Student: How does an antibody grip a mostly helical surface where greasy side chains, which favor burial, sit among charged ones, which need water or a partner? The target is the HTH-type transcriptional repressor of iron proteins A, from Pseudomonadota.

The target sequence is: MGASRRTLARLFREQTQLSFREWRQRLRLLNAVAALEEGASVTRVASDLGYDSTSAFISLFQRHFGQTPGCFARSLRLPN

The starting antibody Fv is: VH: QVQLVQSGAEVKKPGASVKVSCKASGYTSRISYISWVRQAPGQGLEWMGWIIEFFDRTSYNQKLQGRVTMTTDTSTSTAYMELRSLRSDDTAVYYCARDSPFVLGAFDYWGQGTLVTVSS VL: DIVMTQSPDSLAVSLGERATINCKSSQSLLDDDTGIIELTWYQQKPGQPPKLLIYWNSTRASGVPDRFSGSGSGTDFTLTISSLQAEDVAVYYCQSTYDVPLTFGQGTKLEIK

The predicted pose of the binder on its target:
């Protein structure tokens, strides 16, 4: 698992009172991170996760990561 | 491509326990549920529960609560389902299944099934 | 628990004709957060595990022929086989994936007339 996905997974593990639908959302988000790490486009990931619009996916991702999926994906490809 | 291979058929007496294994190959980096589904002879499908391996979290069908334990062994890519205090109406084929990582809840990968026969 | 009720229990259809299987849920399967209808269809042939056909009500799984389609809304769902082939003889199950426990319909046996 990539470092960003591992960090997010640790934060979700600390949340113990989630409903099934809330856990499904968290898992889909972790799988989105994995796909972005593998080079998938933001549009493709939003579609694969069943979002009607890319902007709905971007809003959810930004709430959890503090940045857009596009920005996050670019940071994975650039050396620091 | 994910493949799920289950342990062989078992014959048990009432009151015993059974532990069925499910070994995965072709693992991906994505997180999904590992579910167990059973089917009595000539009957429909019954979801028994699932485990999220990464979080070590389980959810069991209330009808089986207290008799079933689901675990995983990450080092061998194997999931286990143990059913205790067996009764004759537990005779069934037991399947492990995994969902598609993006869909979650729809079982795209199924083991071949394990027949457990409980006879008095 | 969400109850899934299929109709009919069995169905005989001539080769090349349309087969229609209905499924009704005891509550809406629409997830308001995503707009996804959490309804799944499986095919099970004798001696085999179930095979995923349709997820999210209308999306065909990979490798599923386009003669299979899913439709419906609210609590009423339909699996349609537009031109029945001999290999389509099976039992078909709908499933709610909206919430736990995940529940299946009782199954519909499809035979060649």
């Amino acid at each position: 698992m990539g470092a960003s996905r591992r960090t997010l997974a640790r934060l979700f593990r600390e949340q113990t009172q989630l409903s099934f639908r809330e856990w499904r959302q968290r898992l889909r988000l972790l799988n989105a991170v994995a796909a972005l790490e593998e080079g998938a486009s933001v549009t493709r990931v939003a579609s694969d996760l069943g979002y009607d619009s890319t902007s709905a996916f971007i809003s959810l991702f930004q709430r959890h990561f503090g940045q857009t999926p596009g920005c996050f994906a670019r940071s994975l490809r650039l050396p620091n | 491509q994910v493949q799920l291979v289950q342990s062989g058929a078992e014959v048990k007496k009432p009151g015993a326990s059974v532990k069925v294994s499910c070994k995965a190959s072709g693992y991906t980096s994505r997180i999904s549920y590992i579910s167990w589904v059973r089917q009595a002879p000539g009957q429909g499908l019954e979801w028994m529960g699932w485990i999220i391996e990464f979080f070590d979290r389980t959810s069991y069908n209330q009808k089986l609560q207290g008799r079933v334990t689901m675990t995983t062994d990450t080092s061998t890519s194997t999931a286990y389902m143990e059913l205790r205090s067996l009764r004759s109406d537990d005779t069934a084929v037991y399947y492990c299944a995994r969902d598609s990582p993006f869909v979650l809840g729809a079982f795209d990968y199924w083991g071949q099934g394990t027949l457990v026969t409980v006879s008095s | 628990d969400i109850v899934m009720t299929q109709s009919p229990d069995s169905l005989a259809v001539s080769l090349g004709e349309r087969a229609t299987i209905n499924c009704k849920s005891s509550q809406s399967l629409l997830d308001d957060d995503t707009g996804i209808i959490e309804l799944t269809w499986y095919q099970q042939k004798p001696g085999q595990p179930p095979k995923l056909l349709i997820y999210w009500n209308s999306t065909r799984a990979s490798g599923v022929p386009d003669r299979f389609s899913g439709s419906g809304s609210g609590t009423d769902f339909t699996l349609t086989i537009s031109s029945l082939q001999a290999e389509d003889v099976a039992v078909y199950y709908c499933q709610s994936t909206y919430d736990v426990p995940l529940t299946f319909g009782q199954g519909t046996k499809l035979e060649i007339k």

Tutor: Every structure and binding verdict here comes from computation, not measurement. HC and LC mark the antibody's heavy and light chains, each numbered sequentially. Each mutant is built on, and compared with, the best design so far.

Student: HC Tyr33 packs on the target's Phe20 and Leu27, while HC Arg57 touches its Trp23 and hydrogen-bonds to its Thr16 backbone. How do HC Tyr33 to Phe and HC Arg57 to Thr fare together?

Tutor: About equally, by prediction, so neither is kept. HC Phe33 adds target Trp23 and Arg24, while HC Thr57 loses the hydrogen bond. The effects may cancel.

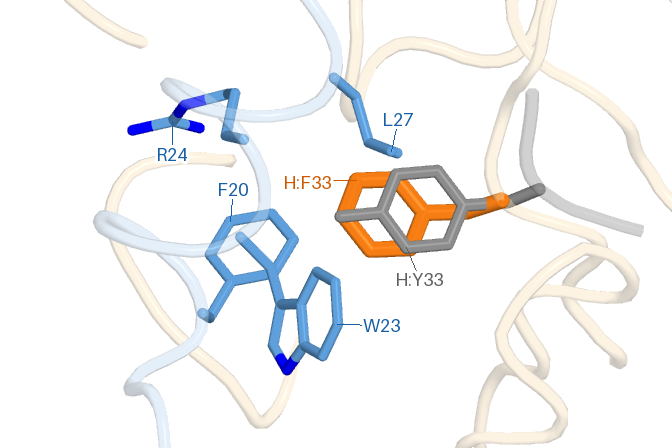
HC Tyr33 to Phe near target Phe20, Trp23, Arg24 and Leu27, with the old side chain gray, the new one orange and target residues blue. Only one of the repeated predictions is pictured each time, with dashes for its possible hydrogen bonds; only those that persist from model to model count as bonds in the text.

Student: LC Thr34 grazes target Gly50. Should I expect LC Thr34 to Ser to boost binding?

Tutor: No, expect no real change, and threonine stays. Serine meets target Tyr51, but HC contacts with target Leu27 and Thr16 slip, perhaps offsetting that.

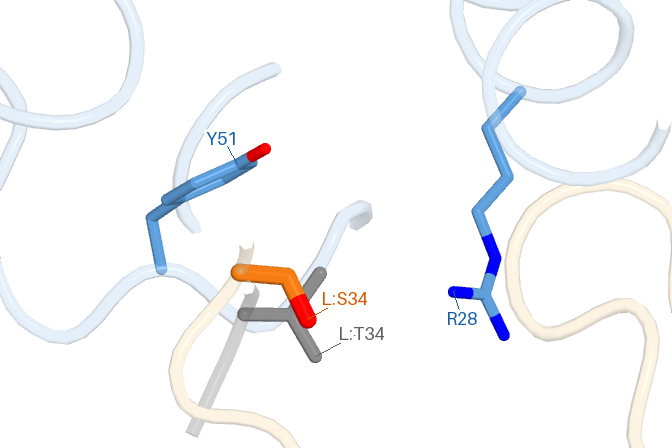
LC Thr34 to Ser near target Arg28 and Tyr51.

Student: LC Asp99 only brushes target Phe20. Does LC Asp99 to Pro improve recognition?

Tutor: No, predicted recognition worsens sharply, and no reliable binding arrangement emerges. Proline restricts the backbone and may distort a loop whose neighboring residues touch the target.

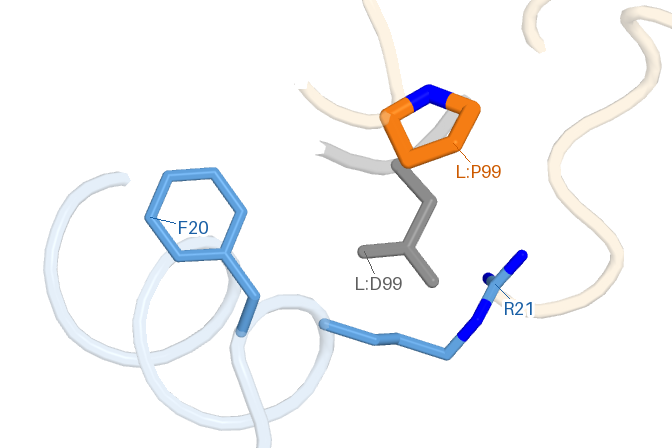
LC Asp99 to Pro near target Phe20 and Arg21.

Student: HC Asp108 makes no steady contact, LC Ile36 rests on target Gly50, and LC Tyr98 meets target Arg21 and Arg24. How do HC Asp108 to Glu, LC Ile36 to Lys and LC Tyr98 to Leu alter recognition?

Tutor: Predicted recognition improves, and all three carry forward. LC Lys36 hydrogen-bonds to the target's Gly50 backbone and pairs with its Asp52, while LC Asp31 and Asp33 gain salt bridges to target Arg28. HC Glu108 stays clear, and LC Leu98 keeps only target Arg21. Charge pairing plausibly helps, though this mutant isolates no mutation.

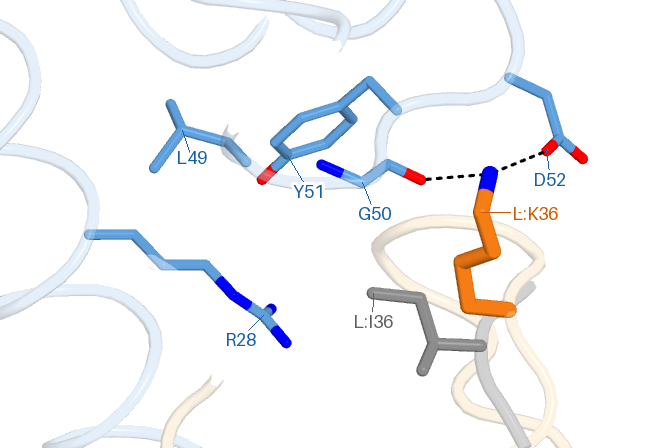
LC Ile36 to Lys near target Arg28, Gly50 and Asp52.

Student: HC Phe55 lies against target Phe12, Arg13, Trp23, Leu27 and Leu30. Does HC Phe55 to Ile strengthen or weaken the complex?

Tutor: Neither, in the prediction, so phenylalanine stays. Isoleucine reaches just Ala9, Arg13 and Trp23 on the target, which apparently suffices in this design.

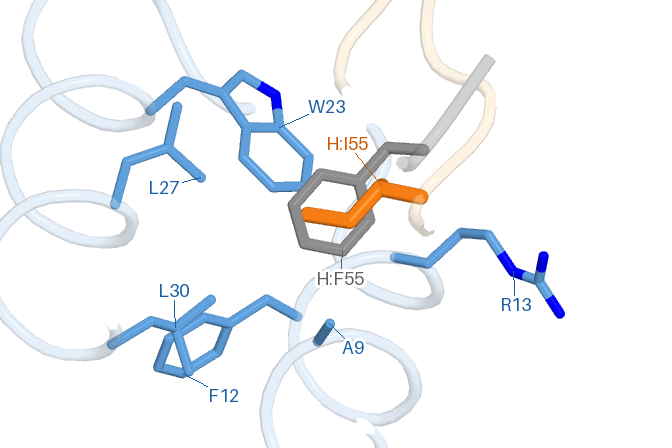
HC Phe55 to Ile near target Phe12, Arg13, Trp23 and Leu27.

Student: HC Pro101 makes a backbone hydrogen bond with target Asn31. How does HC Pro101 to Arg fare?

Tutor: Better, by prediction, and it is kept. Arginine retains that bond, packs on Asn31 and pairs with target Glu38. However, HC Arg30 loses its own bridge to Glu38, so an extra charge pair cannot explain the gain.

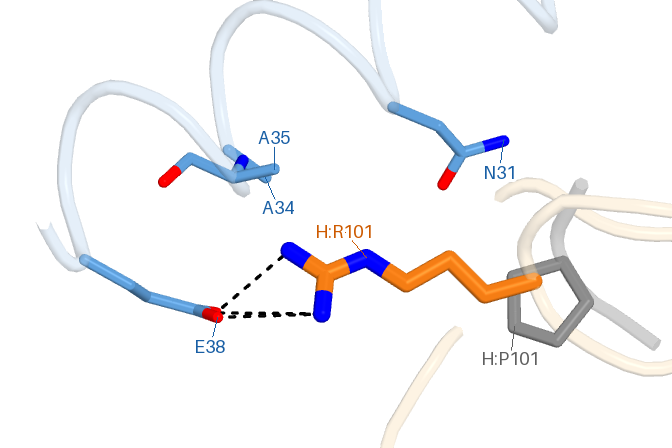
HC Pro101 to Arg near target Asn31 and Glu38.

Student: HC Arg57 now touches only target Trp23, and LC Asp31 bridges target Arg24 and Arg28. Should I expect a boost from HC Arg57 to Phe with LC Asp31 to Gly?

Tutor: No, expect a decline, so both are dropped. HC Phe57 still touches Trp23, but glycine forfeits both salt bridges. That is a likely cost, though either mutation could contribute.

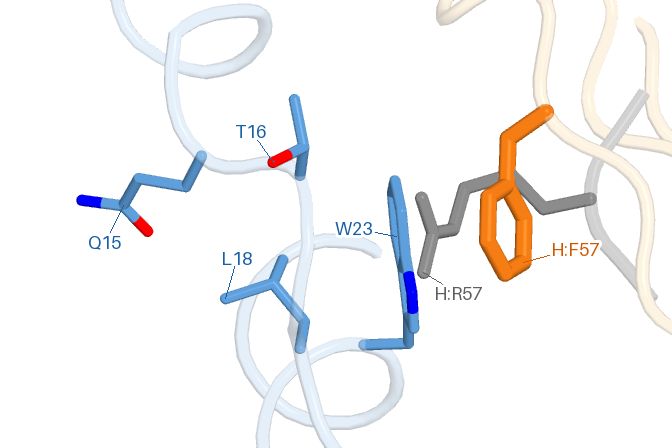
HC Arg57 to Phe near target Thr16 and Trp23.

Student: HC Ile31 packs on target Leu30 and Asn31, also bonding to the latter through the backbone. Does HC Ile31 to Thr, with the bridging LC Asp31 changed to Asn, improve recognition?

Tutor: No, predicted recognition worsens. Threonine hydrogen-bonds to target Asn31 but loses the packing, and the neutral asparagine barely reaches the target arginines. Lost charge and lost hydrophobic surface may both matter.

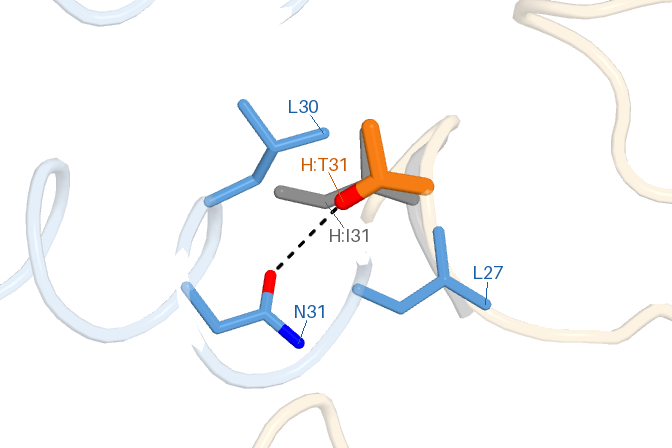
HC Ile31 to Thr near target Leu27, Leu30 and Asn31.

Student: HC Arg101 holds target Asn31 and Glu38, HC Leu104 packs on target Arg24 and Leu27, and LC Gly35 skims target Asp52. How do HC Arg101 to Tyr, HC Leu104 to Phe and LC Gly35 to Tyr alter recognition?

Tutor: It worsens in the model. HC Tyr101 lacks the salt bridge, HC Phe104 adds target Arg28, and LC Tyr35 finds no stable partner. The new rings may fit poorly, but blame cannot be assigned.

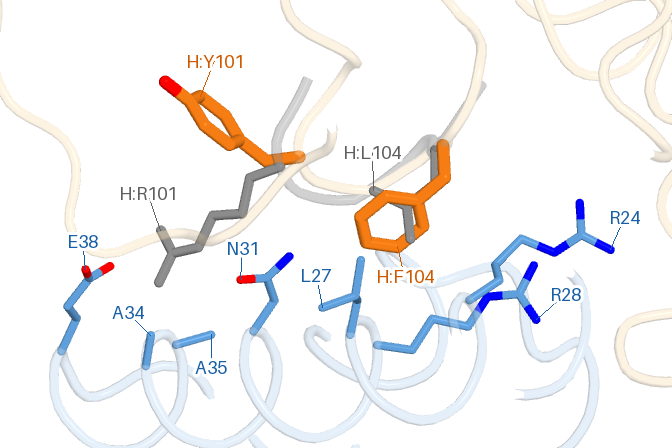
HC Leu104 to Phe and HC Arg101 to Tyr near target Arg24, Leu27, Asn31 and Glu38.

Student: HC Ser29 hardly touches target Asn31, and HC Tyr33 now packs only on target Leu27. Do HC Ser29 to Arg and HC Tyr33 to Phe strengthen or weaken the complex?

Tutor: They are predicted to strengthen it, and both carry forward. HC Arg29 has no steady contact, while HC Phe33 covers target Phe20, Trp23, Arg24 and Leu27. Shedding the hydroxyl may suit this greasy patch, but that mutation gave no gain alongside HC Thr57, so the credit is uncertain.

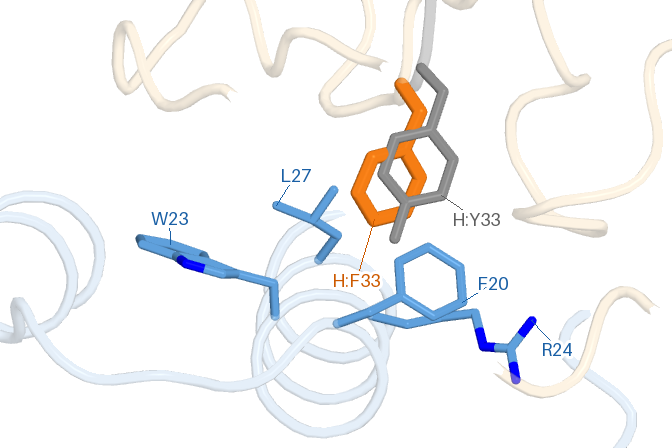
HC Tyr33 to Phe near target Phe20, Trp23, Arg24 and Leu27.

Student: HC Leu104 lies on target Arg24, Leu27 and Arg28, and LC Leu30 grazes target Arg21. LC Thr34 now packs on target Arg28, Gly50 and Tyr51 and bonds backbone to backbone with its Asp52. How do HC Leu104 to Tyr, LC Leu30 to Phe and LC Thr34 to Val fare?

Tutor: Worse, by prediction. HC Tyr104 gains a hydrogen bond to target Asn31 but loses a backbone one to Arg24. LC Phe30 holds nothing, LC Val34 loses the Asp52 bond, and LC Asp33 releases Arg28. Packing largely survives, suggesting the polar losses matter.

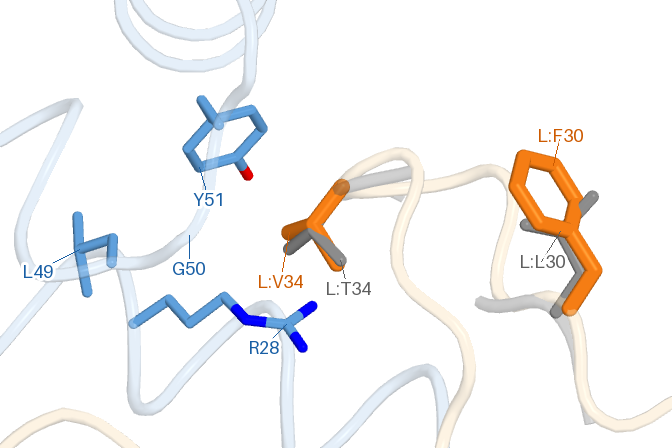
LC Thr34 to Val and LC Leu30 to Phe, with target Arg28, Gly50 and Tyr51.

Student: HC Phe55 fills its hydrophobic patch, LC Thr34 holds the target loop, and LC Leu102 touches target Phe20. Should I expect a boost from HC Phe55 to His, LC Thr34 to Ser and LC Leu102 to Phe?

Tutor: No, expect a steep decline. Histidine makes no steady contact, serine barely reaches the loop, and LC Phe102 keeps Phe20. A polar ring probably suits the patch badly, though the mutations are not separated.

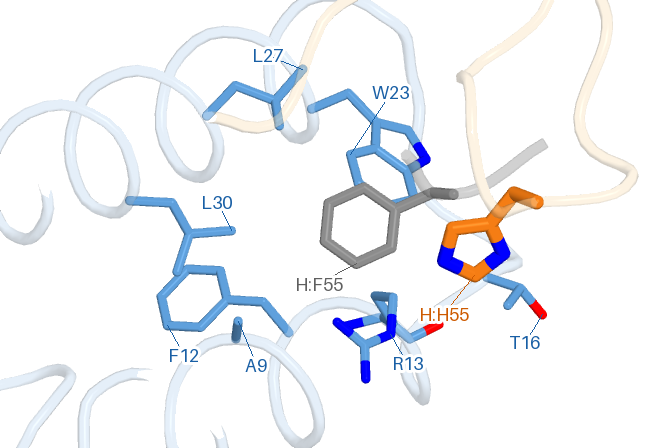
HC Phe55 to His near target Phe12, Trp23, Leu27 and Leu30.

Student: HC Arg57 touches target Trp23 and now hydrogen-bonds to the target's Arg13 backbone. Does HC Arg57 to Phe alone improve recognition?

Tutor: No, predicted recognition worsens. The ring keeps Trp23 but cannot make that bond, and HC Phe33 loses some packing. Since threonine was tolerated in an earlier pair, the ring's shape may matter too.

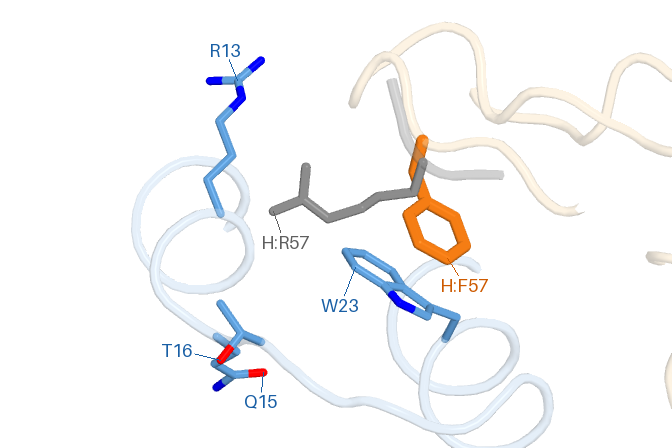
HC Arg57 to Phe near target Arg13 and Trp23.

Student: HC Phe55 spans target Ala9, Phe12, Arg13, Trp23, Leu27 and Leu30. How does HC Phe55 to Leu alter recognition?

Tutor: It worsens in the model. Leucine misses Phe12, Leu27 and Leu30. Isoleucine made the same contacts without penalty in an earlier design, so side-chain shape or the surrounding mutations may decide the cost.

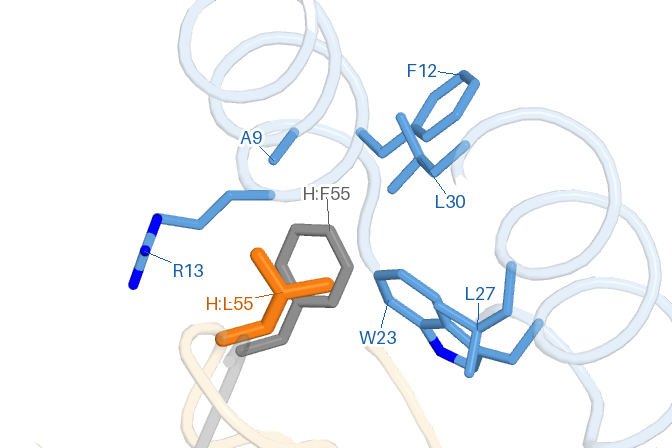
HC Phe55 to Leu near target Phe12, Trp23, Leu27 and Leu30.

Student: LC Lys36 binds target Gly50 and Asp52. Does reverting LC Lys36 to Ile strengthen or weaken the complex?

Tutor: It is predicted to weaken it. Isoleucine still rests on Gly50 but loses the hydrogen bond and salt bridge, and LC Asp31 releases target Arg28. This single reversal suggests that lysine anchors the loop.

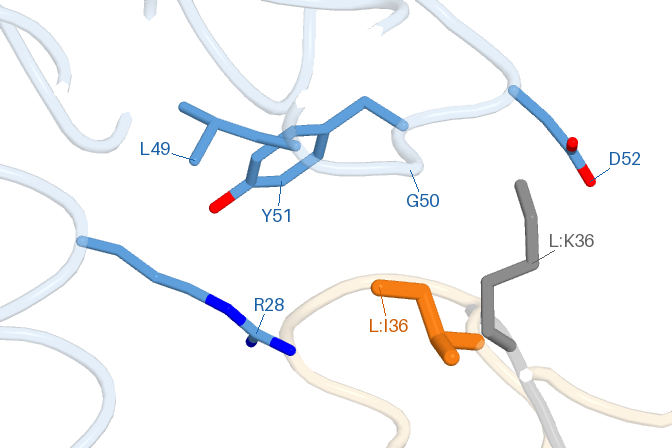
LC Lys36 to Ile near target Arg28, Gly50 and Asp52.

Student: LC Thr34 sits against target Arg28, Gly50, Tyr51 and Asp52. How does LC Thr34 to Asp fare?

Tutor: Far worse, by prediction. Aspartate bridges to Arg28, but the packing and backbone bond vanish, and LC Asp31 loses its own Arg28 bridge. Another acid probably overcrowds an already negative loop.

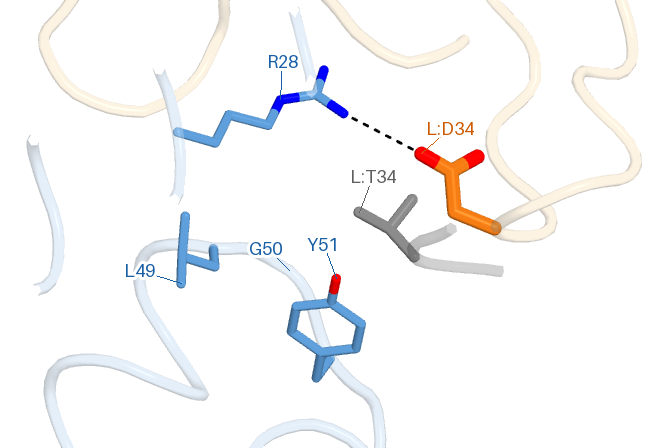
LC Thr34 to Asp near target Arg28, Gly50 and Tyr51.

Student: HC Arg101 contacts target Asn31, Ala35 and Glu38. Should I expect reverting HC Arg101 to Pro to boost binding?

Tutor: No, expect about the same, so arginine stays. Proline keeps the backbone bond to Asn31, while HC Arg29 and Arg30 gain contacts and may compensate. The earlier advantage seems to depend on context.

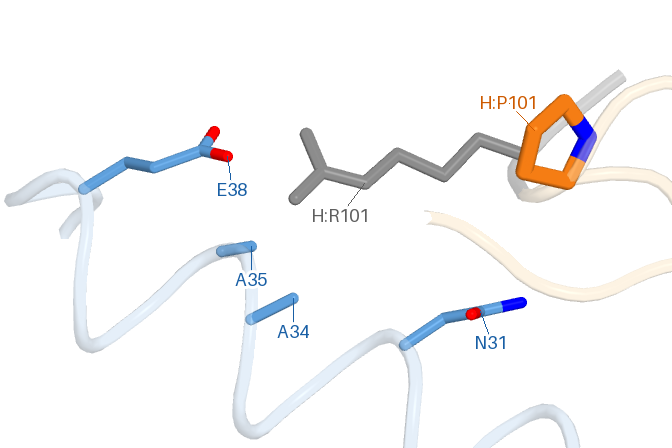
HC Arg101 to Pro near target Asn31, Ala35 and Glu38.

Student: HC Phe55 covers its patch, HC Arg101 bridges target Glu38, and LC Leu98 meets target Arg21 and Arg24. Do HC Phe55 to Ser, HC Arg101 to Lys and LC Leu98 to Phe improve recognition?

Tutor: No, predicted recognition worsens greatly. Serine loses the patch, lysine misses Glu38, and LC Phe98 loses Arg21. As with histidine, abandoning the patch is the likeliest cause, though it is not isolated.

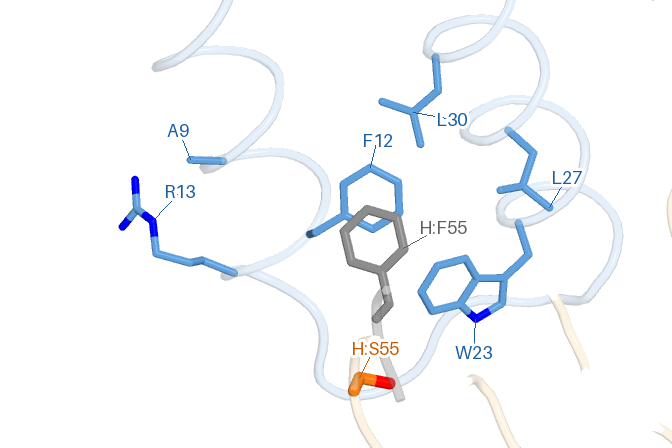
HC Phe55 to Ser near target Phe12, Trp23, Leu27 and Leu30.

Student: Which design comes out best overall?

Tutor: The one combining HC Arg29, Phe33, Arg101 and Glu108 with LC Lys36 and Leu98. It is predicted to bind far better than the start, with a confidently modelled interface.

Its sequence is: VH: QVQLVQSGAEVKKPGASVKVSCKASGYTRRISFISWVRQAPGQGLEWMGWIIEFFDRTSYNQKLQGRVTMTTDTSTSTAYMELRSLRSDDTAVYYCARDSRFVLGAFEYWGQGTLVTVSS VL: DIVMTQSPDSLAVSLGERATINCKSSQSLLDDDTGKIELTWYQQKPGQPPKLLIYWNSTRASGVPDRFSGSGSGTDFTLTISSLQAEDVAVYYCQSTLDVPLTFGQGTKLEIK

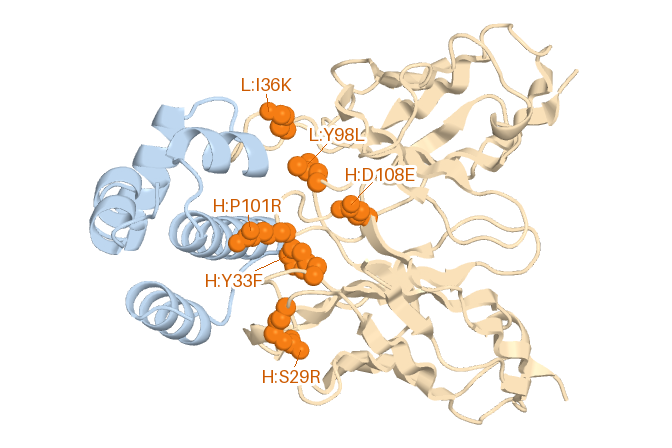
The whole final complex, with the target pale blue, the binder pale orange and side chains that differ from the start as orange spheres.

Student: So what does this target want from a binder?

Tutor: The predictions favor hydrophobic cover for its Phe12, Phe20, Trp23, Leu27 and Leu30, supplied by HC Ile31, Phe33, Trp50, Phe55 and Leu104, with HC Arg57 bonding at the edge. They favor acids at LC 31, 33 and 38 facing target Arg24 and Arg28, and LC Thr34 and Lys36 holding the target loop from Gly50 to Asp52. HC 101 accepts arginine or proline, depending on context.

They disfavor proline at LC 99, aspartate at LC 34, isoleucine at LC 36, phenylalanine at HC 57 and leucine at HC 55. Less certainly, because these mutations came in groups, they argue against polar residues at HC 55, rings at HC 104 and removing the charge at LC 31.